Interviewer: The target is a DEK-C domain-containing protein from Agaricomycetidae: MPMPVGGGGFDVGGGGPSDAELEGAVQDVLRNADLNTVTKREVRRTLEERFGMDLMSRKATINAVIDMVLLSQ

The starting antibody Fv, numbered sequentially along each chain, is: VH: QVQLQQSRAELARPGASVKMSCKASGYNFSDHFIQWVKQRPGQALEWIGYIDPDDGFTKNNQKFKDKATLTADKSSSTAYMQLSSLTSDDSAVYYCAREYSVIDYWGQGTTLTVSS VL: DIVLTQSPAILSVTPGDSVSLSCRASQSVSNRLHWYQQRSHESPRLLITYANKLYSGIPSRFSGNGSGTDFTLNINSVETEDFGMYFCQQDSGSTDTFGGGTKLEIK

In silico complex, binder last:
């Protein structure tokens, strides 16, 4: 499990989201967003607020789900 | 050690263009955004925009939409900003900075002087 | 755009004094307010993230508080290396913005 750095209130003790939880969260964020203007930066920030942790180790998974949702539109 | 090394000071005439660079080291370049910020003496810092080096996506402050063009070269771990149609208002120090969740490292700045 | 208004513009103090610097946002930024120090002729340096989290390597005499629209940076017992500019930044909105800064100078 990656340990976040950078001074945020990140949880280092585990408990990060499963792939399924992360996928669902990405879909929720995109459902409530303007898909013509939303950015991966904005999606990531919303997810990090939701889970209370840095999600850099999950960047590839998050981006893949974003791309999947955008393609299905 | 994370480092952002910016290109040397530029002197330019009104109407010209300049392209400045920001070379990253000490981390995986594709993992973080590169932000660009303008600093004029006696004025607030202005956010210009950012580039995601992973896929080349950019977003600019609307104020800089026609002024600044952001690019990145993954093979050299270098981000670039081109400023076009220069005026004296473009005279400033320009910083690049790294961001994943927050801007945590800044380059040393590139000073641009636009004079007739 | 979210306007960040910093006050005072200039704060003149003697080393050893304790000070508070204000940053006020034109609308709520929740806790997405970050503080930077810029000494003369240097690039900015991150001090505080998310309103109140001390960045790694920053002395504990620095602290931050606030949420929503009203934020404060505190410096207990100012040291000579602390003189310079201090500015806040928000990244809550679609456009990042910075405050105009507070200059901390020796009295």
């Amino acid at each position: 499990m990656p340990m976040p750095v950078g001074g945020g209130g990140f949880d280092v003790g585990g408990g990060g989201p499963s792939d399924a939880e992360l996928e669902g969260a990405v879909q929720d964020v995109l459902r409530n967003a303007d898909l013509n203007t939303v950015t991966k930066r904005e999606v990531r920030r919303t997810l990090e607020e939701r889970f209370g942790m840095d999600l850099m180790s999950r960047k590839a998974t998050i981006n893949a789900v974003i791309d999947m949702v955008l393609l299905s539109q | 050690q994370v480092q952002l090394q910016q290109s040397r000071a530029e002197l330019a005439r009104p109407g010209a263009s300049v392209k400045m660079s920001c070379k990253a080291s000490g981390y995986n370049f594709s993992d973080h955004f590169i932000q660009w910020v303008k600093q004029r003496p006696g004025q607030a810092l202005e956010w210009i925009g950012y580039i995601d080096p992973d896929d080349g996506f950019t977003k600019n402050n609307q104020k800089f939409k026609d002024k600044a063009t952001l690019t990145a070269d993954k093979s050299s771990s270098t981000a670039y900003m081109q400023l076009s149609s220069l005026t004296s208002d473009d005279s400033a120090v320009y910083y690049c900075a790294r961001e994943y969740s927050v801007i945590d490292y800044w380059g040393q700045g590139t000073t641009l002087t636009v004079s007739s | 755009d979210i306007v960040l208004t910093q006050s005072p513009a200039i704060l003149s103090v003697t080393p050893g004094d304790s000070v508070s610097l204000s940053c006020r946002a034109s609308q709520s930024v929740s806790n997405r307010l970050h503080w930077y120090q810029q000494r003369s002729h240097e690039s900015p340096r991150l001090l505080i993230t998310y309103a109140n989290k001390l960045y790694s390597g920053i002395p504990s005499r620095f602290s931050g508080n606030g949420s929503g629209t009203d934020f404060t940076l505190n410096i207990n017992s100012v040291e000579t290396e602390d003189f310079g500019m201090y500015f806040c930044q928000q990244d809550s909105g679609s456009t990042d913005t910075f405050g105009g800064g507070t200059k901390l100078e020796i009295k």

Designer: All structures and binding changes here are computed predictions, not experimental observations.

Interviewer: What does light-chain S92R do in CDR-L3?

Designer: Computed binding stays about level. Serine only grazes target R45, whereas arginine forms a salt bridge with target E49, and neighbouring light-chain D91 pairs with target R45. These charge pairs bring no clear benefit, so the starting antibody remains the working design.

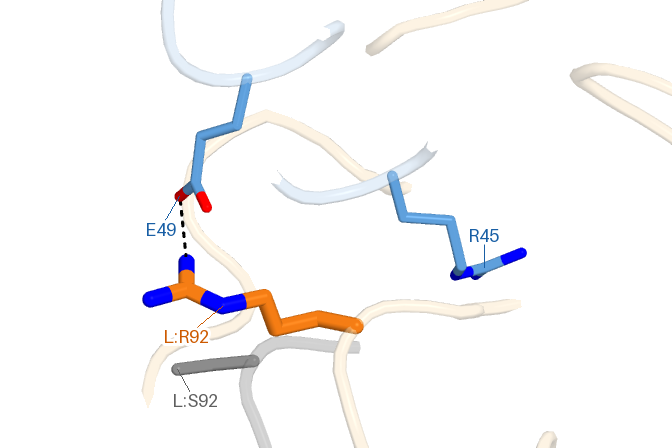
Light-chain S92R near target R45 and E49, with the old side chain gray, the new one orange and target residues blue. These views use one predicted model apiece and draw its polar contacts as dashes; the text follows the consensus of the predictions, so the two can differ.

Interviewer: And light-chain Y55T, in CDR-L2?

Designer: It scores about the same and is not kept. Neither the ring nor the smaller threonine makes lasting contact with the target.

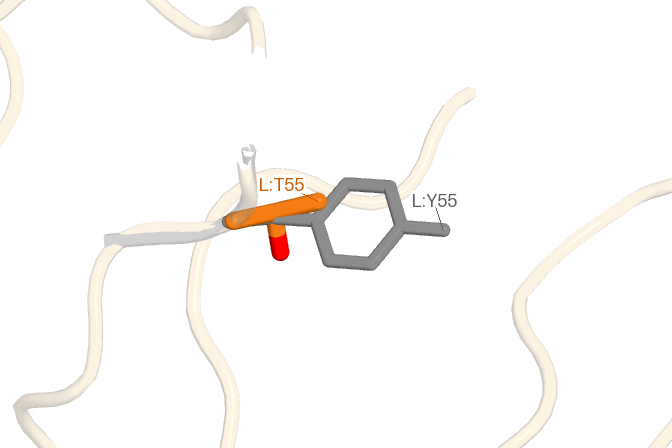
Light-chain Y55T, with the old binder overlaid on the new pose and no target residue near enough to draw.

Interviewer: What about heavy-chain S30A, in CDR-H1?

Designer: Predicted binding is essentially unchanged, so serine stays. This residue hydrogen-bonds to target K59 through its backbone, which alanine does too.

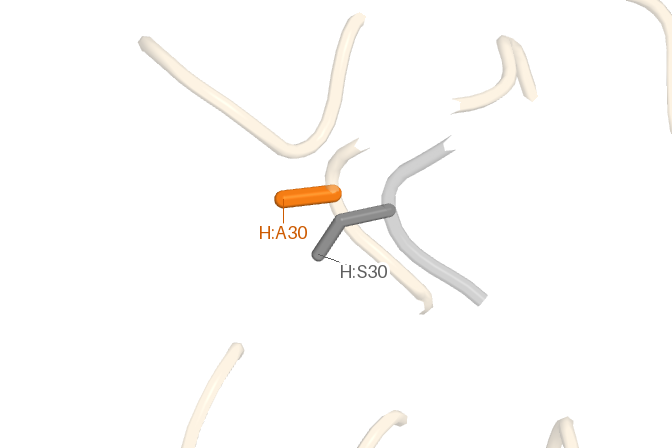
Heavy-chain S30A, with no target residue close enough to show.

Interviewer: How does light-chain S94A fare in CDR-L3?

Designer: It scores level with the working design and is set aside. Neither serine nor alanine engages the target consistently.

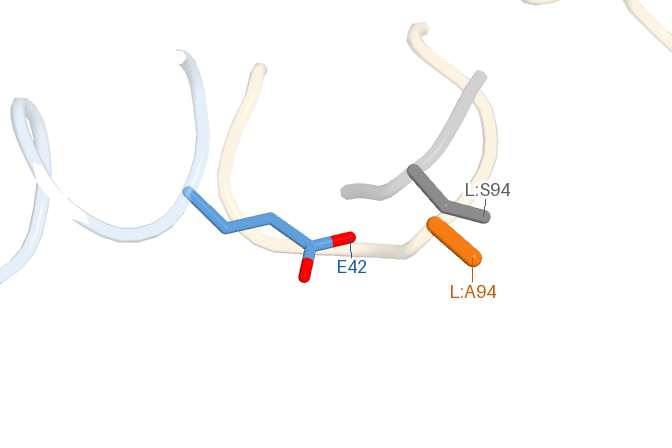
Light-chain S94A, shown with target E42.

Interviewer: And light-chain D96S, in the same loop?

Designer: That is expected to be a weaker binder. Aspartate forms a salt bridge with target R41, which the neutral serine cannot replace. Heavy-chain K59 also loses its pairing with target E42. Heavy-chain E99 and light-chain D91 gain salt bridges to target R45, apparently without making up the loss, so D96 stays.

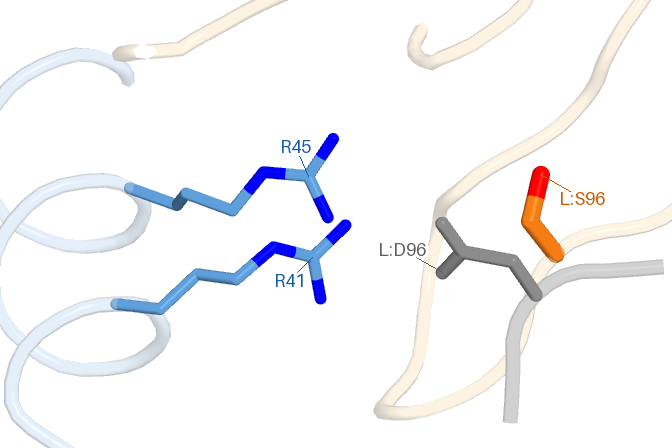
Light-chain D96S, with target R41 and R45.

Interviewer: What happens with heavy-chain F33Y, in CDR-H1?

Designer: Computed binding goes up sharply, and this becomes the working design. Phenylalanine lies against target R41 and R44. Tyrosine keeps R41 but trades R44 for M56 and K59. Light-chain R32 gains a salt bridge to target E48, while heavy-chain H32 leaves target M56 and heavy-chain Y100 leaves target R44. A ring with a polar tip plausibly suits this mix of methionine and long, charged side chains, though no specific hydrogen bond from the hydroxyl shows up.

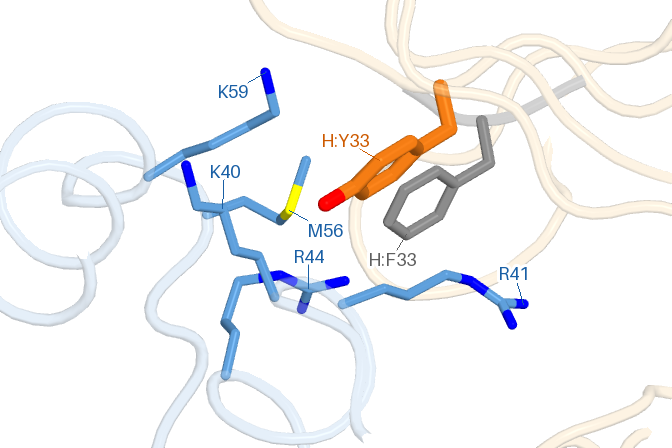
Heavy-chain F33Y among target K40, R41, R44, M56 and K59.

Interviewer: On that background, what about heavy-chain S30T?

Designer: Computed binding hardly moves, and serine is retained. Threonine makes the same backbone hydrogen bond to target K59, so the side chain seems to matter little among these small residues.

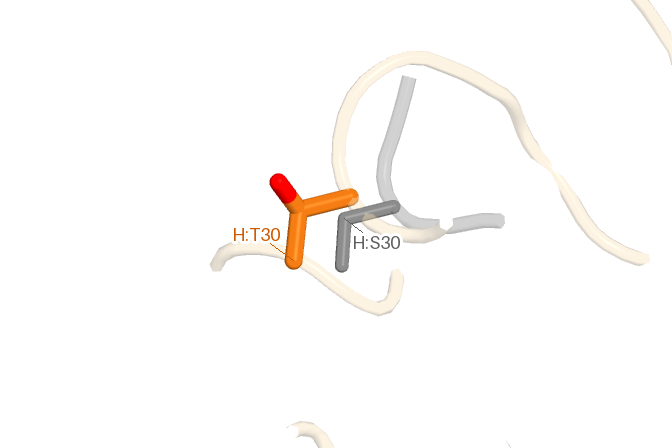
Heavy-chain S30T, with no target residue within drawing range.

Interviewer: And heavy-chain Y50H, in CDR-H2?

Designer: It scores far below the working design, so tyrosine stays. Both rings rest against target R41, but the smaller, more polar histidine may support the arginine less well. Heavy-chain Y33 also loses target M56, and light-chain R32 loses target E48. Heavy-chain D54 gains a hydrogen bond to target N63 and heavy-chain Y100 returns to target R44, suggesting a wider shift in the fit.

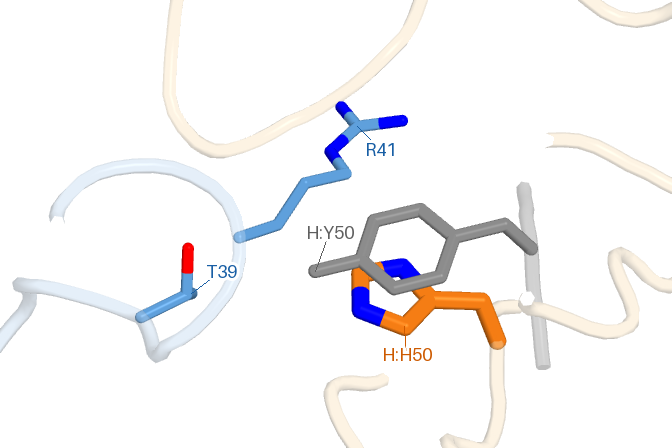
Heavy-chain Y50H beside target T39 and R41.

Interviewer: What comes of light-chain S30N+S92R, in CDR-L1 and CDR-L3?

Designer: The pair is expected to be a stronger binder and is carried forward. Light-chain S30 has no stable contact, but asparagine hydrogen-bonds to target E49. R92 replaces a glancing contact with target R45 by a salt bridge to that same glutamate. Heavy-chain Y100 gains a hydrogen bond to the backbone of target S57, while heavy-chain E99 loses its bridge to target R44.

Hydrogen-bond donors and positive charge suit E49. Still, S92R alone made no difference on the starting antibody and S30N is not examined alone, so the credit belongs to the pair.

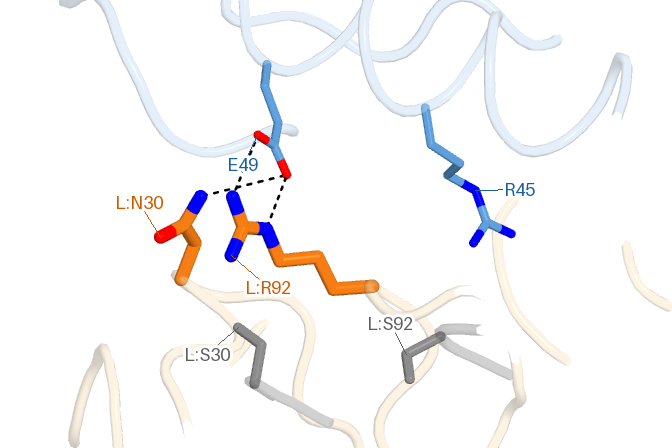
Light-chain S30N+S92R, with target R45 and E49.

Interviewer: What if heavy-chain Y33F restores the original ring?

Designer: Computed binding goes down steeply, so Y33 stays. Phenylalanine returns to target R41 and R44, giving up M56 and K59. In the heavy chain, Y100 exchanges its bond to target S57 for one to R44, S101 switches from target D54 to E48, and E99 loses a bridge to target R45. The hydroxyl is thus favored on both backgrounds, perhaps because it influences how CDR-H3 settles.

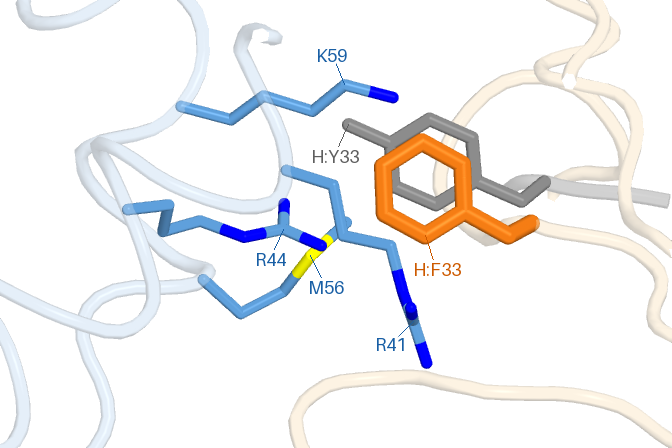
Heavy-chain Y33F, with target R41, R44, M56 and K59.

Interviewer: And light-chain Y50F, in CDR-L2?

Designer: This design scores below the working design and is dropped. Tyrosine just brushes target D54, and phenylalanine has no persistent contact. A hydroxyl may be welcome near that acid, but so faint a contact does not fully explain the result.

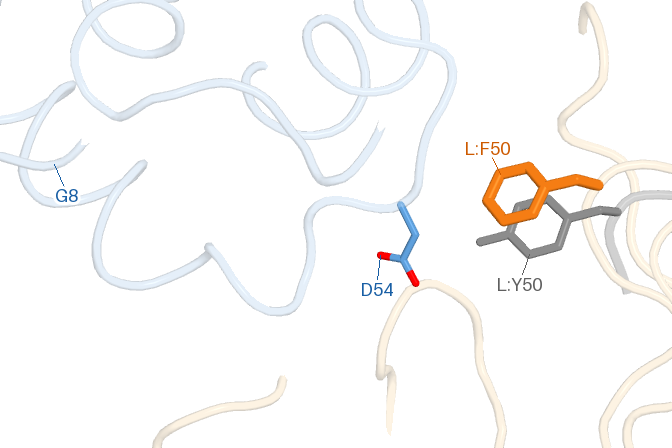
Light-chain Y50F, with target G8 and D54.

Interviewer: How about heavy-chain H32T, in CDR-H1?

Designer: Computed binding goes up, and threonine joins the working design. Histidine has no regular contact at this stage, whereas threonine lightly touches target M56 and K59. Heavy-chain S30 recovers its backbone hydrogen bond to target K59, and heavy-chain E99 its salt bridge to target R44. The smaller residue may help mainly by letting the surrounding loops settle.

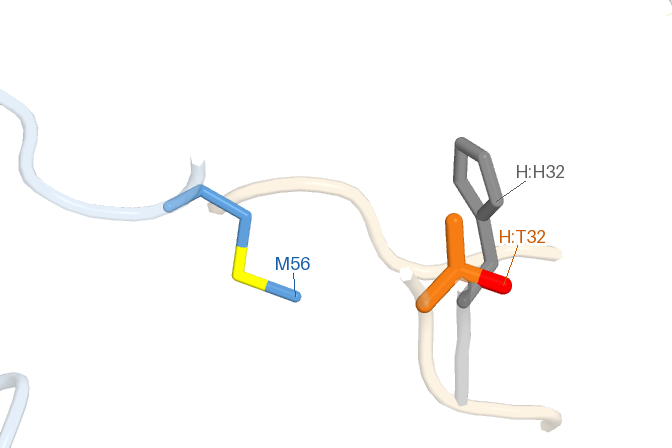
Heavy-chain H32T near target M56.

Interviewer: What does heavy-chain D52G do in CDR-H2?

Designer: It is expected to be a much weaker binder, so aspartate stays. D52 forms a salt bridge with target K59, and glycine has no side chain to offer. Heavy-chain D54 takes over the pairing, yet seems a poor substitute. The position of the charge may matter, and glycine may also loosen the loop.

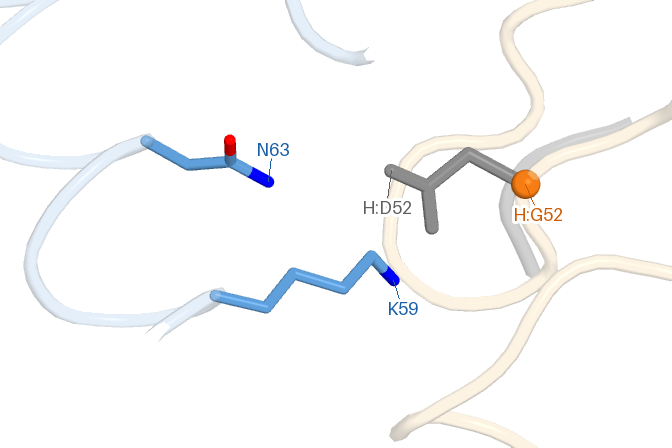
Heavy-chain D52G, with target K59 and N63.

Interviewer: And heavy-chain S101M + light-chain R32Q, in CDR-H3 and CDR-L1?

Designer: Together they score well below the working design, and neither is kept. Serine's hydrogen bond to target D54 gives way to methionine lying against target E48, D54 and M56. Light-chain R32 rests on target R45, despite their like charges, and bridges to E48, while glutamine only skims R45 and E49. Heavy-chain Y100 also loses its bond to target S57, and light-chain R92 no longer lies against E49. Depriving the acids of polar partners is a plausible cost, but the two substitutions cannot be judged separately.

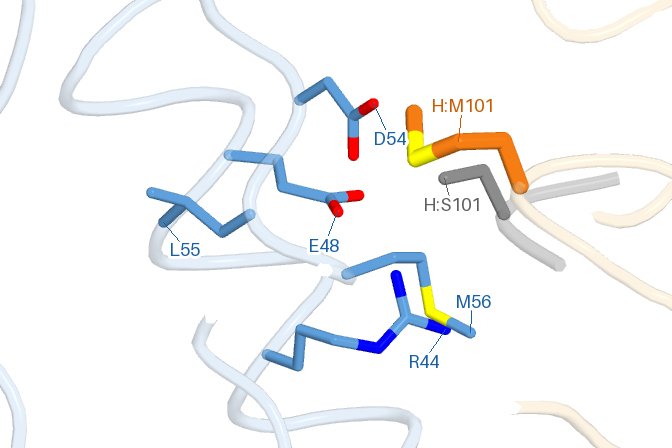
Heavy-chain S101M, with target R44, E48, D54, L55 and M56.

Interviewer: What about light-chain D96W?

Designer: Computed binding falls, and D96 is retained. Tryptophan lies against target R41 in place of the salt bridge, and light-chain R92 loses its close fit against target E49. Since both a small and a large neutral residue do worse here, negative charge is probably what counts.

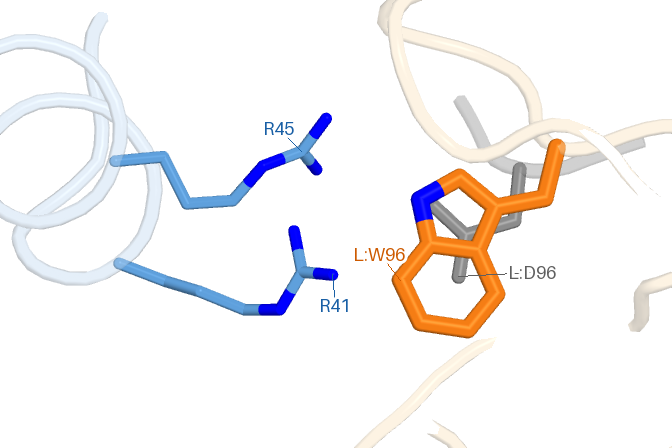
Light-chain D96W, with target R41 and R45.

Interviewer: And heavy-chain Y33W?

Designer: It scores far below the working design and is discarded. Tryptophan keeps tyrosine's contacts with target R41, M56 and K59 and adds R44, while heavy-chain E99 comes to rest against R41. However, heavy-chain Y100 and S101 lose their hydrogen bonds to target S57 and D54, as they do with phenylalanine. Tyrosine's shape and hydroxyl seem more compatible with that CDR-H3 arrangement.

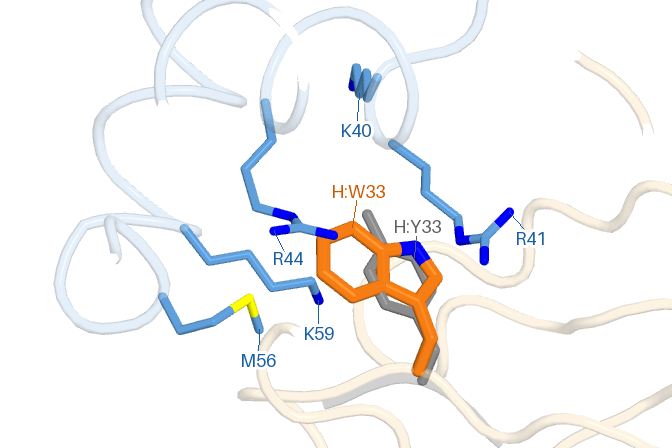
Heavy-chain Y33W among target K40, R41, R44, M56 and K59.

Interviewer: Which design comes out best overall?

Designer: The one with heavy-chain H32T+F33Y and light-chain S30N+S92R. It is expected to be a much stronger binder than the start, and its interface is modelled with confidence.

Its sequence is: VH: QVQLQQSRAELARPGASVKMSCKASGYNFSDTYIQWVKQRPGQALEWIGYIDPDDGFTKNNQKFKDKATLTADKSSSTAYMQLSSLTSDDSAVYYCAREYSVIDYWGQGTTLTVSS VL: DIVLTQSPAILSVTPGDSVSLSCRASQSVNNRLHWYQQRSHESPRLLITYANKLYSGIPSRFSGNGSGTDFTLNINSVETEDFGMYFCQQDRGSTDTFGGGTKLEIK

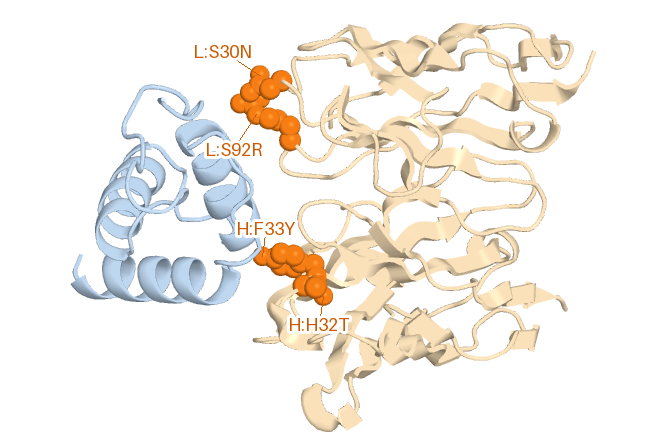
The whole final complex, with the target pale blue, the binder pale orange and side chains that differ from the start as orange spheres.

Interviewer: So what does this target want from a binder?

Designer: The predictions favor matched charges supported by tyrosines. Target R41 takes tyrosine rings from heavy-chain 33 and 50 and acids from light-chain 96 and heavy-chain 99, the latter also reaching R44. Target K59 pairs with aspartate at heavy-chain 52, with a small threonine favored nearby at heavy-chain 32.

Target E48 and E49 are met by light-chain R32 and R92, the latter favored together with light-chain N30. In the target's loop, D54 and the S57 backbone hydrogen-bond with heavy-chain S101 and Y100, while M56 lies against heavy-chain Y33 and Y100.

The predictions argue against removing the acids at light-chain 96 or heavy-chain 52, replacing the tyrosines at heavy-chain 33, heavy-chain 50 or light-chain 50 even with similar rings, and combining heavy-chain M101 with light-chain Q32. The substitutions examined at heavy-chain 30 and light-chain 55 and 94 make little predicted difference.